The target is an acyl carrier protein from Comamonadaceae.

Target sequence: MPAFVRAFTDLLAAGALWISRPGIRAPGPFRGRPCQGRAWRRAFPHAGKEEIRDFLDMFAGSFLLHAGERLRFAPEDRILDVYAARYPRKGGLGVDAMELEVLALETRGRYGVDLEAIWSEHLTLGELFAACRSGERLPPR

Starting nanobody (VHH), numbered sequentially along the chain: QLQLVESGGGLVQAGGSMRLSCAASRNLNPYQVGWHRQAPGKQRELVAKILDVITDYADSVKGRFTISRDNTKNTVYLQMNSLKVEDTAVYYCAARNIFTGATYWGQGTQVTVSS

Modelled complex:
């Protein structure tokens, strides 16, 4: 694990990045969507609002998004689609983005879920949230 | 633990085409795969990368090279068209685990473009 990624995730865990940084807007097709809170309550009628908020804050933080962007994302959104929207075709061959590594570390640290073990290219935010609520692994697709 | 084997290299005339293959010993879904090349006396450079359907290319090969993946065969391809003498290099595939950063390299395959 690169030391830079570990140091970055340590700062997230301590709350320093969440408090001291404004974050960026949701990428591309997710920017400016209506609030998705109703979609979350419909998909998870027995989840508390704080459960959903805390999960979405973790996701938004892993992608360095402003906290107010957390409800731009719906349970059916694919994680890889959000990642791809951050890096449109004209991004060039830059340094590899760390958002998925941070998400994996945060998912393990906060919920005890091994993101790699449940990962598929079709994995949605709702499926990840369900795994985080139960502590159970989802089968690979 | 992930093993990568490149194939498909050889001699080709300028203007020609060639397809390289990178066969993996296991599923590539958690990996970003890149093709790198190293010409004699030069540093190794990344020329193309793929994660699922997300692809990207170095400016020097854009429009001529296409990276693709076949998950049923655990194989990544590099289709190289309109080859130039300056494309002559050893081509390596590398796979980076997107959750840990662990990177695995193949042995390389020689591509020689003659004028």
């Amino acid at each position: 694990m690169p030391a830079f990624v570990r140091a970055f995730t340590d700062l997230l865990a301590a709350g320093a990045l969440w408090i001291s940084r404004p974050g960026i807007r949701a990428p591309g097709p997710f920017r400016g969507r209506p609030c998705q809170g109703r979609a979350w309550r419909r998909a998870f009628p027995h989840a508390g609002k704080e459960e959903i908020r805390d999960f979405l804050d973790m996701f938004a933080g892993s992608f360095l998004l402003h906290a107010g962007e957390r409800l731009r994302f719906a349970p059916e959104d694919r994680i890889l689609d959000v990642y791809a929207a951050r890096y449109p075709r004209k991004g060039g061959l830059g340094v590899d983005a760390m958002e998925l590594e941070v998400l994996a570390l945060e998912t393990r640290g906060r919920y005890g879920v091994d993101l790699e073990a449940i990962w598929s290219e079709h994995l949605t935010l709702g499926e990840l949230f369900a795994a985080c609520r139960s502590g159970e692994r989802l089968p690979p697709r | 633990q992930l093993q990568l084997v490149e194939s498909g290299g050889g001699l080709v005339q300028a203007g020609g085409s060639m397809r390289l293959s990178c066969a993996a010993s296991r599923n590539l879904n958690p990996y970003q795969v890149g093709w790198h090349r190293q010409a004699p006396g030069k540093q190794r450079e990344l020329v193309a990368k793929i994660l699922d359907v997300i692809t990207d290319y170095a400016d020097s090969v854009k429009g001529r090279f296409t990276i693709s993946r076949d998950n049923t065969k655990n194989t990544v391809y590099l289709q190289m068209n309109s080859l130039k003498v300056e494309d002559t290099a050893v081509y390596y595939c590398a796979a980076r685990n997107i959750f840990t950063g662990a990177t695995y390299w193949g042995q390389g395959t020689q591509v020689t473009v003659s004028s």

All structures and binding changes described here are computed predictions, not measurements.

## Round 1: A58R+R96N

The predicted effect of A58R+R96N on binding is a reduction, judged against the reference (the best design so far, here the starting one). In the binder's CDR3, Arg96 forms a salt bridge with target Glu101, whereas the shorter, neutral Asn96 finds no lasting partner. CDR2 position 58 only grazes target Leu93 as either Ala or Arg. The lost bridge is a plausible cause, but this pair cannot separate the two substitutions.

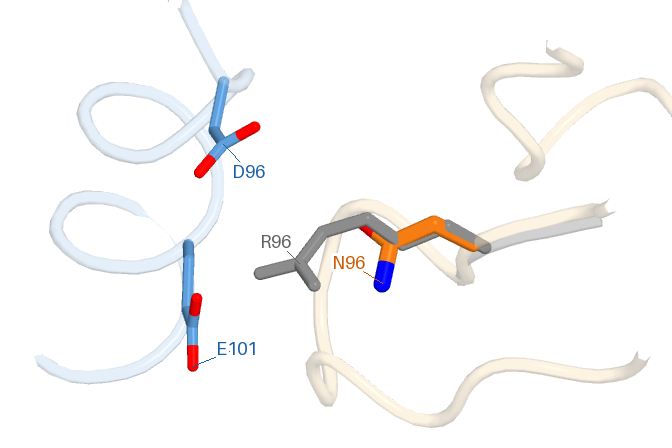
R96N near target Asp96 and Glu101, with the old side chain gray, the new one orange and target residues blue. These views use one predicted model apiece and draw its polar contacts as dashes; the text goes by what most predictions agree on, which may be fewer bonds.

## Round 2: N97R

With N97R engineered in, the nanobody is predicted to be a far looser partner for the target. Asn97 in CDR3 hydrogen-bonds to target Glu116. Arginine might seem a natural match for glutamate, but the variant cannot be placed reliably, perhaps because the long side chain does not fit.

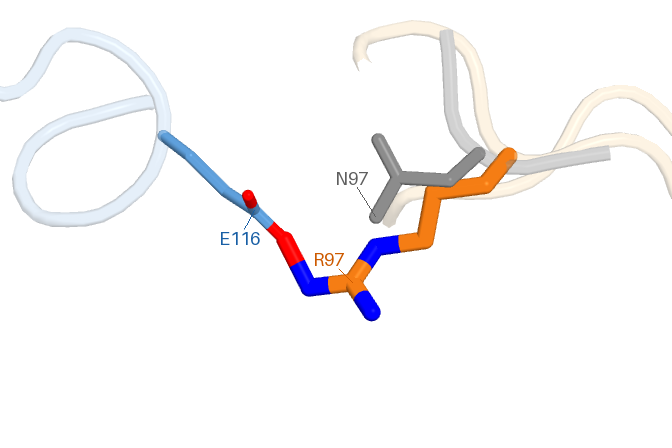
N97R beside target Glu116.

## Round 3: I98L+F99W

The I98L+F99W variant is expected to bind much more weakly than the reference. In CDR3, Ile98 rests on target Trp119, while Phe99 nestles among target Leu100, Ala104, Leu115, Glu116 and Trp119. The variant has no dependable binding geometry. Both substitutions stay hydrophobic, so this largely nonpolar patch may be selective about shape.

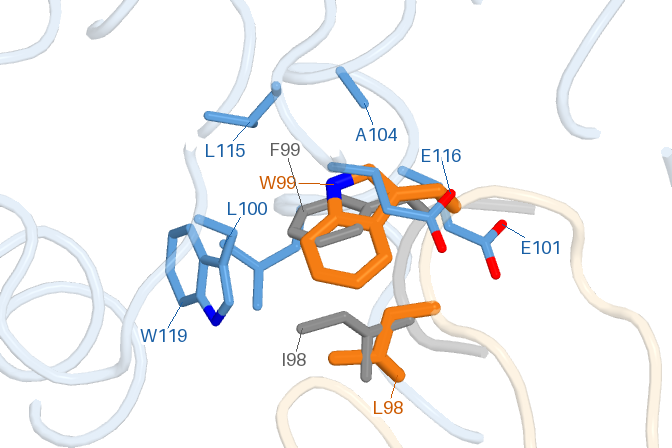
I98L+F99W laid onto the reference pose, with target Leu100, Glu101, Ala104, Leu115, Glu116 and Trp119.

## Round 4: F99Y+T100H

The binder with F99Y+T100H is a far weaker predicted hit than the reference. Tyrosine adds a hydroxyl to the packed Phe99 ring, and histidine enlarges Thr100, which only brushes target Pro2, Glu101 and Glu116. Burying that hydroxyl could be costly, but the modelled complex is too uncertain to show what either residue does.

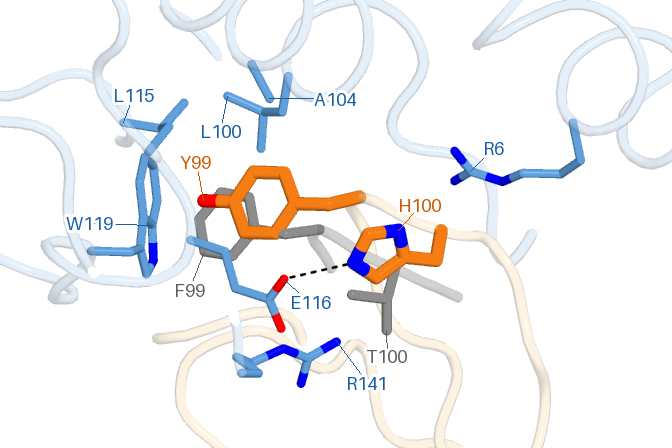
F99Y+T100H among target residues including Leu100, Ala104, Leu115, Glu116 and Trp119.

## Round 5: A58R+I98T

The computed effect of A58R+I98T on binding is a large reduction. No trustworthy pose emerges. Threonine is smaller and more polar than Ile98 and probably covers target Trp119 poorly, although a contribution from Arg58, where alanine skimmed target Leu93, cannot be excluded.

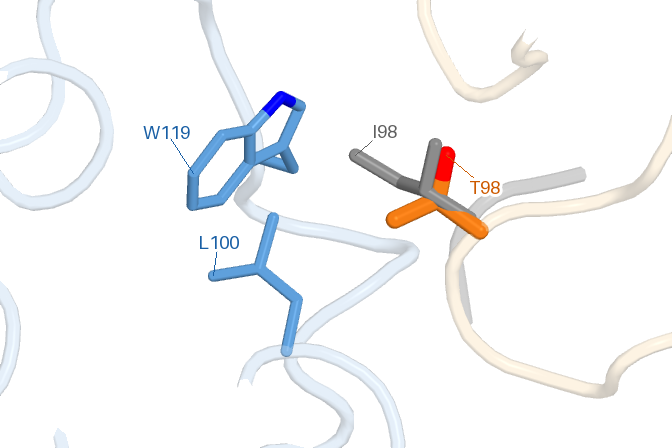
I98T with target Leu100 and Trp119.

## Round 6: R96N

If R96N alone is introduced, the target is predicted to find the nanobody a looser partner. The salt bridge to target Glu101 again disappears with nothing in its place. This substitution is enough to cause a loss without A58R, which suggests that the charge pair matters.

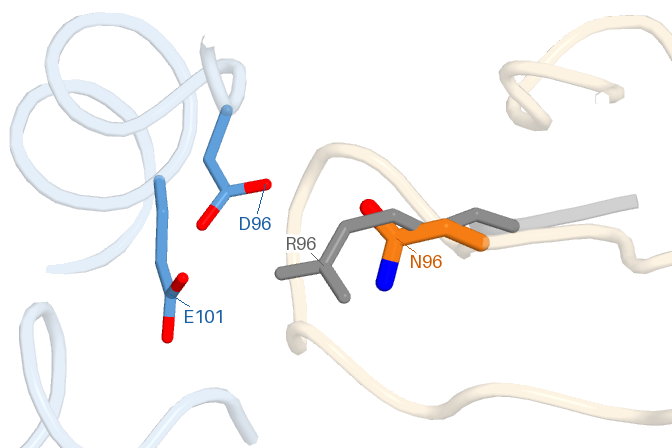
R96N with target Asp96 and Glu101.

## Round 7: T100Q

The T100Q variant is expected to show weaker binding than the reference. The binder's Gln100 makes a hydrogen bond to target Glu116, where threonine had only glancing contact. The contacts do not explain the loss, and an added hydrogen bond is no guarantee of improvement.

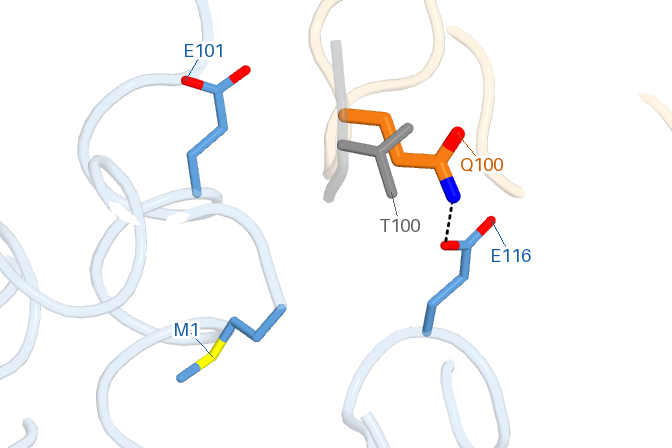
T100Q near target Met1, Glu101 and Glu116.

## Round 8: Y57L

With Y57L, the binder is modelled as a hit comparable to the reference. Either side chain at this CDR2 position only skims the target loop around Leu93. Nearby, binder Lys49 and Asp56 gain hydrogen bonds to the backbone of target Gly94, and binder Ala58 replaces Lys49 against target Leu93. The rearrangement brings no clear benefit, so Tyr57 stays.

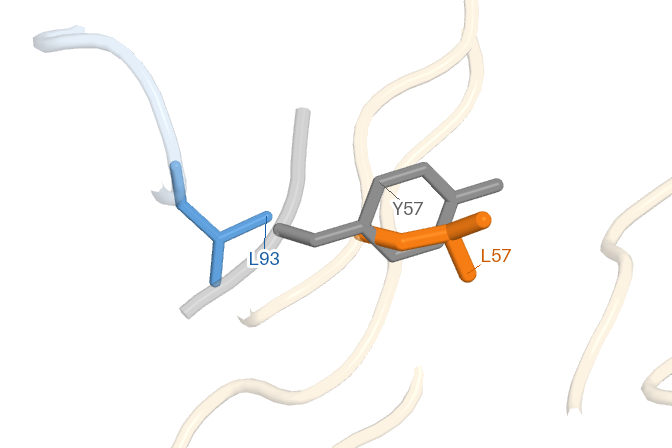
Y57L beside target Leu93.

## Round 9: Y57S

Judged against the reference, the predicted effect of Y57S on binding is neutral. The loop contacts rearrange as with leucine, and binder Ile54 also loses its packing against target Tyr83. Aromatic, aliphatic and small polar residues fare alike here, so side chain 57 probably contributes little.

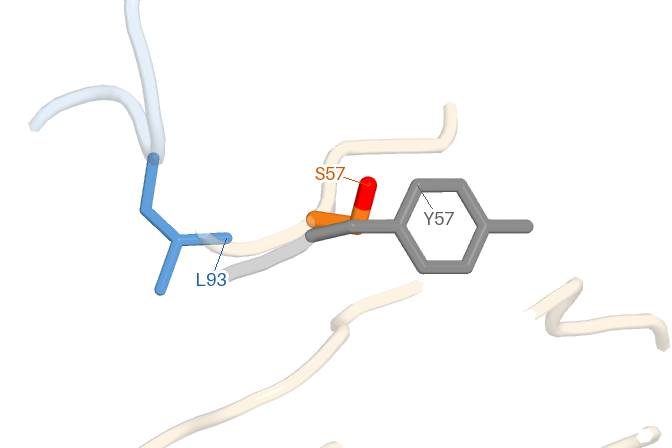
Y57S beside target Leu93.

## Round 10: N97K

Engineering in N97K gives the target a much looser predicted partner. As with arginine, replacing the asparagine that bonds to target Glu116 leaves the binder without a reliable placement. A positive charge apparently cannot stand in for the geometry of the short amide.

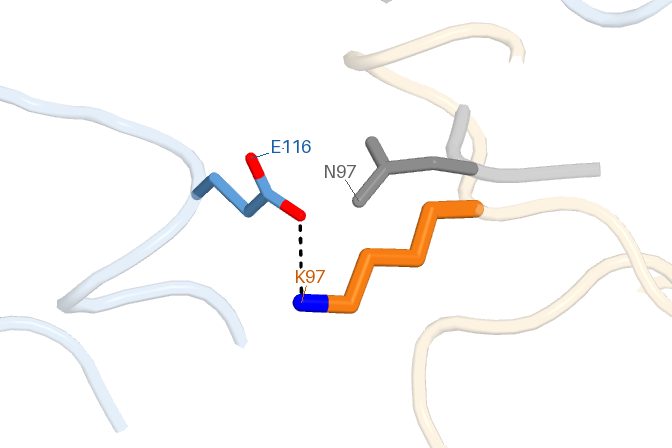
N97K beside target Glu116.

## Round 11: T55I

The T55I variant is expected to bind more strongly, and it becomes the reference. Thr55 in CDR2 has no persistent target contact, and Ile55 only just reaches target Arg89. Elsewhere, binder Asp56 gains a salt bridge to that arginine and Ile98 gains packing against target Leu100, while binder Leu51 leaves target Tyr83. The benefit may therefore be indirect, through the way CDR2 sits.

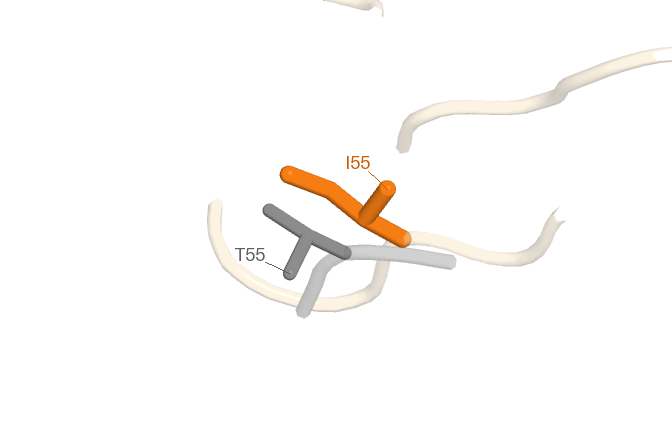
T55I, with no target residue close enough to be drawn.

## Round 12: D56W

The binder with D56W is a weaker predicted hit than the new reference. Asp56 lies against target Arg89 and Leu93 and pairs with the arginine's charge; tryptophan leans on target Lys90 instead, and the pose shifts. Binder Leu51 and Ile54 pick up loop contacts, but Gln32 and Lys49 lose target Asp96, and framework Leu46 loses target Leu93. The new packing seems a poor trade for those interactions.

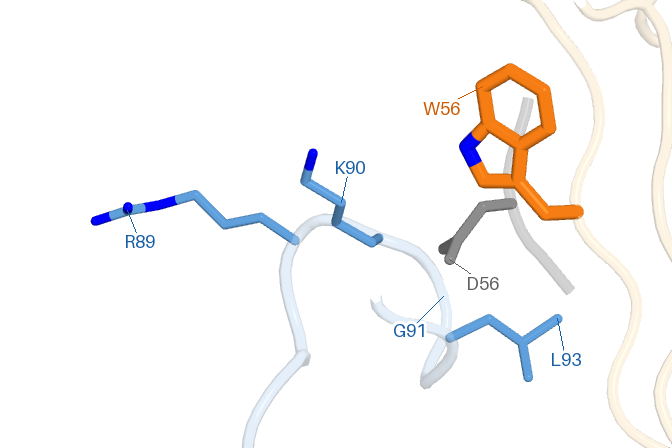
D56W with target Arg89, Lys90, Gly91 and Leu93.

## Round 13: D56E+Y57N

The modelled effect of D56E+Y57N on binding is a reduction. The binder's Glu56 keeps the negative charge but loses the bridge to target Arg89 and sits near target Asp96, a like charge. Asn57 makes no stable contact. Earlier tolerance at position 57 points toward the longer acid as the problem, though neither substitution is tested alone.

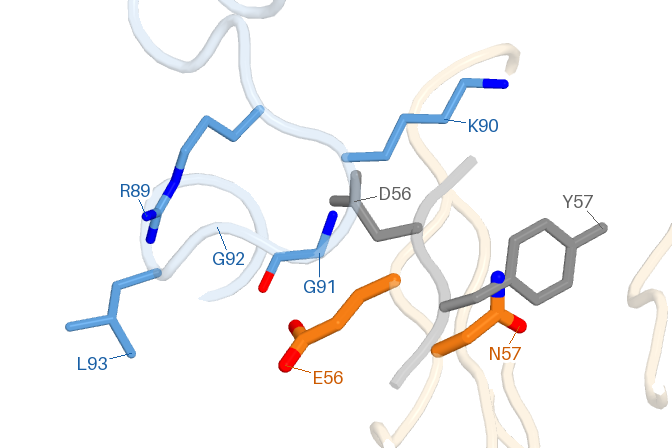
D56E+Y57N along target residues Arg89 to Leu93.

## Round 14: N29S

With N29S built in, the nanobody is predicted to be a tighter partner, and the substitution is carried forward. Asn29 in CDR1 hydrogen-bonds to the backbone of target Trp119. Ser29 bonds to that tryptophan through its own backbone and also lies against target Glu121, while binder Leu51 regains target Tyr83. The smaller side chain may let CDR1 settle more snugly.

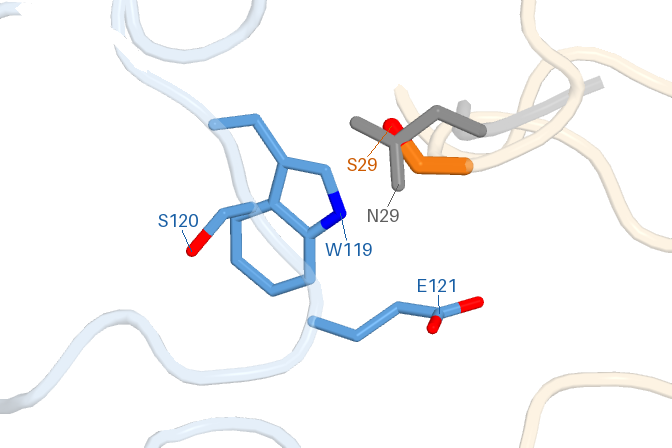
N29S with target Trp119, Ser120 and Glu121.

## Round 15: L51F

The L51F variant is expected to bind more weakly than the reference. Phe51 in CDR2 keeps leucine's contact with target Tyr83 and adds target Leu100. However, binder Ser29 loses its hydrogen bond to target Trp119, Ile98 loses its packing there, and framework Arg69 loses its salt bridge to target Glu121. The larger ring plausibly pushes other parts of the interface out of register.

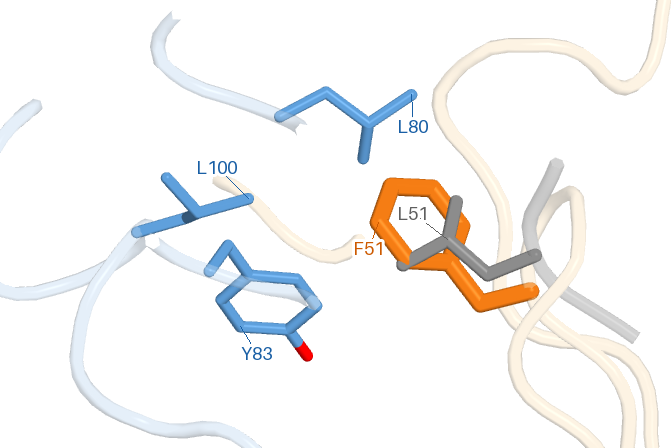
L51F with target Leu80, Tyr83 and Leu100.

## Round 16: D52S+V53D

The binder with D52S+V53D is a stronger predicted hit and becomes the reference. Asp52 in CDR2 bridges to target Arg78 and touches target Leu80, but also presses against the like charge of target Glu121. Neutral Ser52 hydrogen-bonds to both Arg78 and Glu121. Binder Asp53, replacing an unengaged valine, takes over the salt bridge, albeit near target Asp81. Moving the charge one position along probably relieves repulsion while preserving attraction, and the credit belongs to the pair.

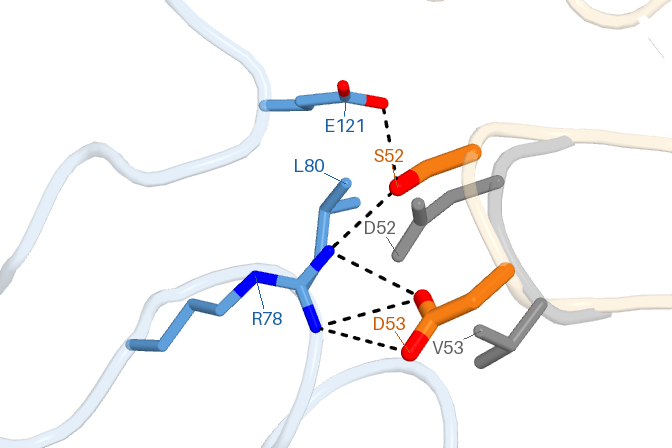
D52S+V53D with target Arg78, Leu80 and Glu121.

## Round 17: N97S

The predicted effect of N97S on binding is a large reduction. The binder's Ser97 loses the hydrogen bond to target Glu116 and merely brushes target Glu101. Binder Asp53 is no longer close to target Asp81, but that does not rescue the variant. With both longer and shorter residues faring badly, this site seems to need the reach and shape of asparagine.

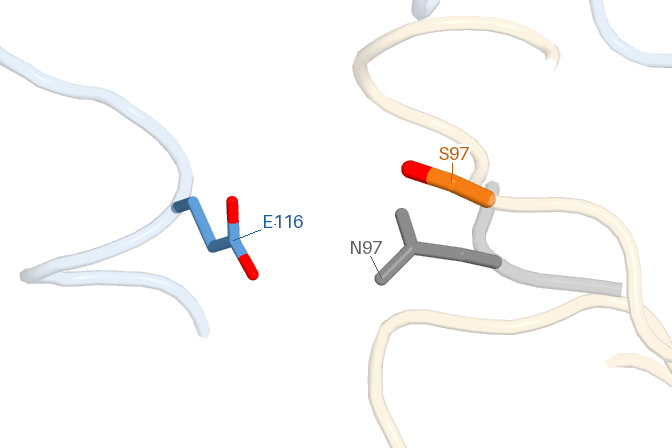
N97S beside target Glu116.

## What the predictions favor

The best design overall carries N29S+D52S+V53D+T55I. It is predicted to bind far better than the starting nanobody, with a confidently modelled interface.

Final sequence: QLQLVESGGGLVQAGGSMRLSCAASRNLSPYQVGWHRQAPGKQRELVAKILSDIIDYADSVKGRFTISRDNTKNTVYLQMNSLKVEDTAVYYCAARNIFTGATYWGQGTQVTVSS

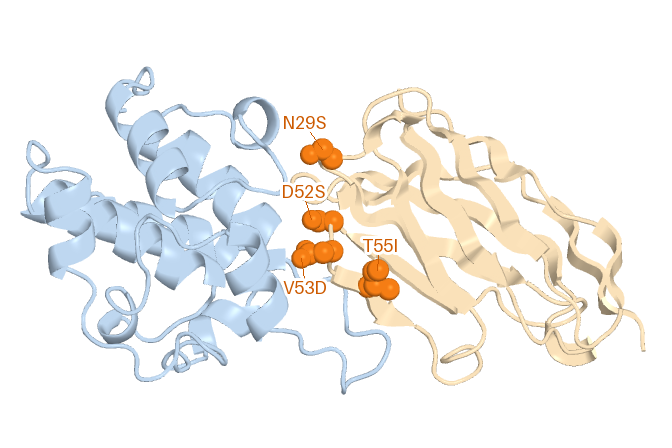
The whole final complex, with the target pale blue, the binder pale orange and side chains that differ from the start as orange spheres.

The predictions favor leaving CDR3 intact: Arg96 to pair with target Asp96 and Glu101, Asn97 to bond with target Glu116, and hydrophobic Ile98 and Phe99 to cover the patch formed by target Leu100, Ala104, Leu115 and Trp119. The evidence is firmest for Asn97, since positions 98 and 99 change only in double substitutions. At binder position 100, threonine is preferred to glutamine.

In CDR2, they favor aliphatic Leu51 and Ile54 against target Tyr83, Ile55 and the short acid Asp56 by target Arg89, and neutral Ser52 together with acidic Asp53 facing target Arg78. CDR1 does better with a small serine at 29, beside target Trp119. Binder Gln32 and Lys49 hold target Asp96, and Arg69 pairs with target Glu121, although none of these is varied. Binder position 57 appears tolerant.

The predictions argue against extra bulk at binder positions 51 and 56, removing the charge at 96, and replacing Asn97, even with a residue whose charge complements the target. A contact gained locally appears to be worth little when it unsettles the rest of the interface.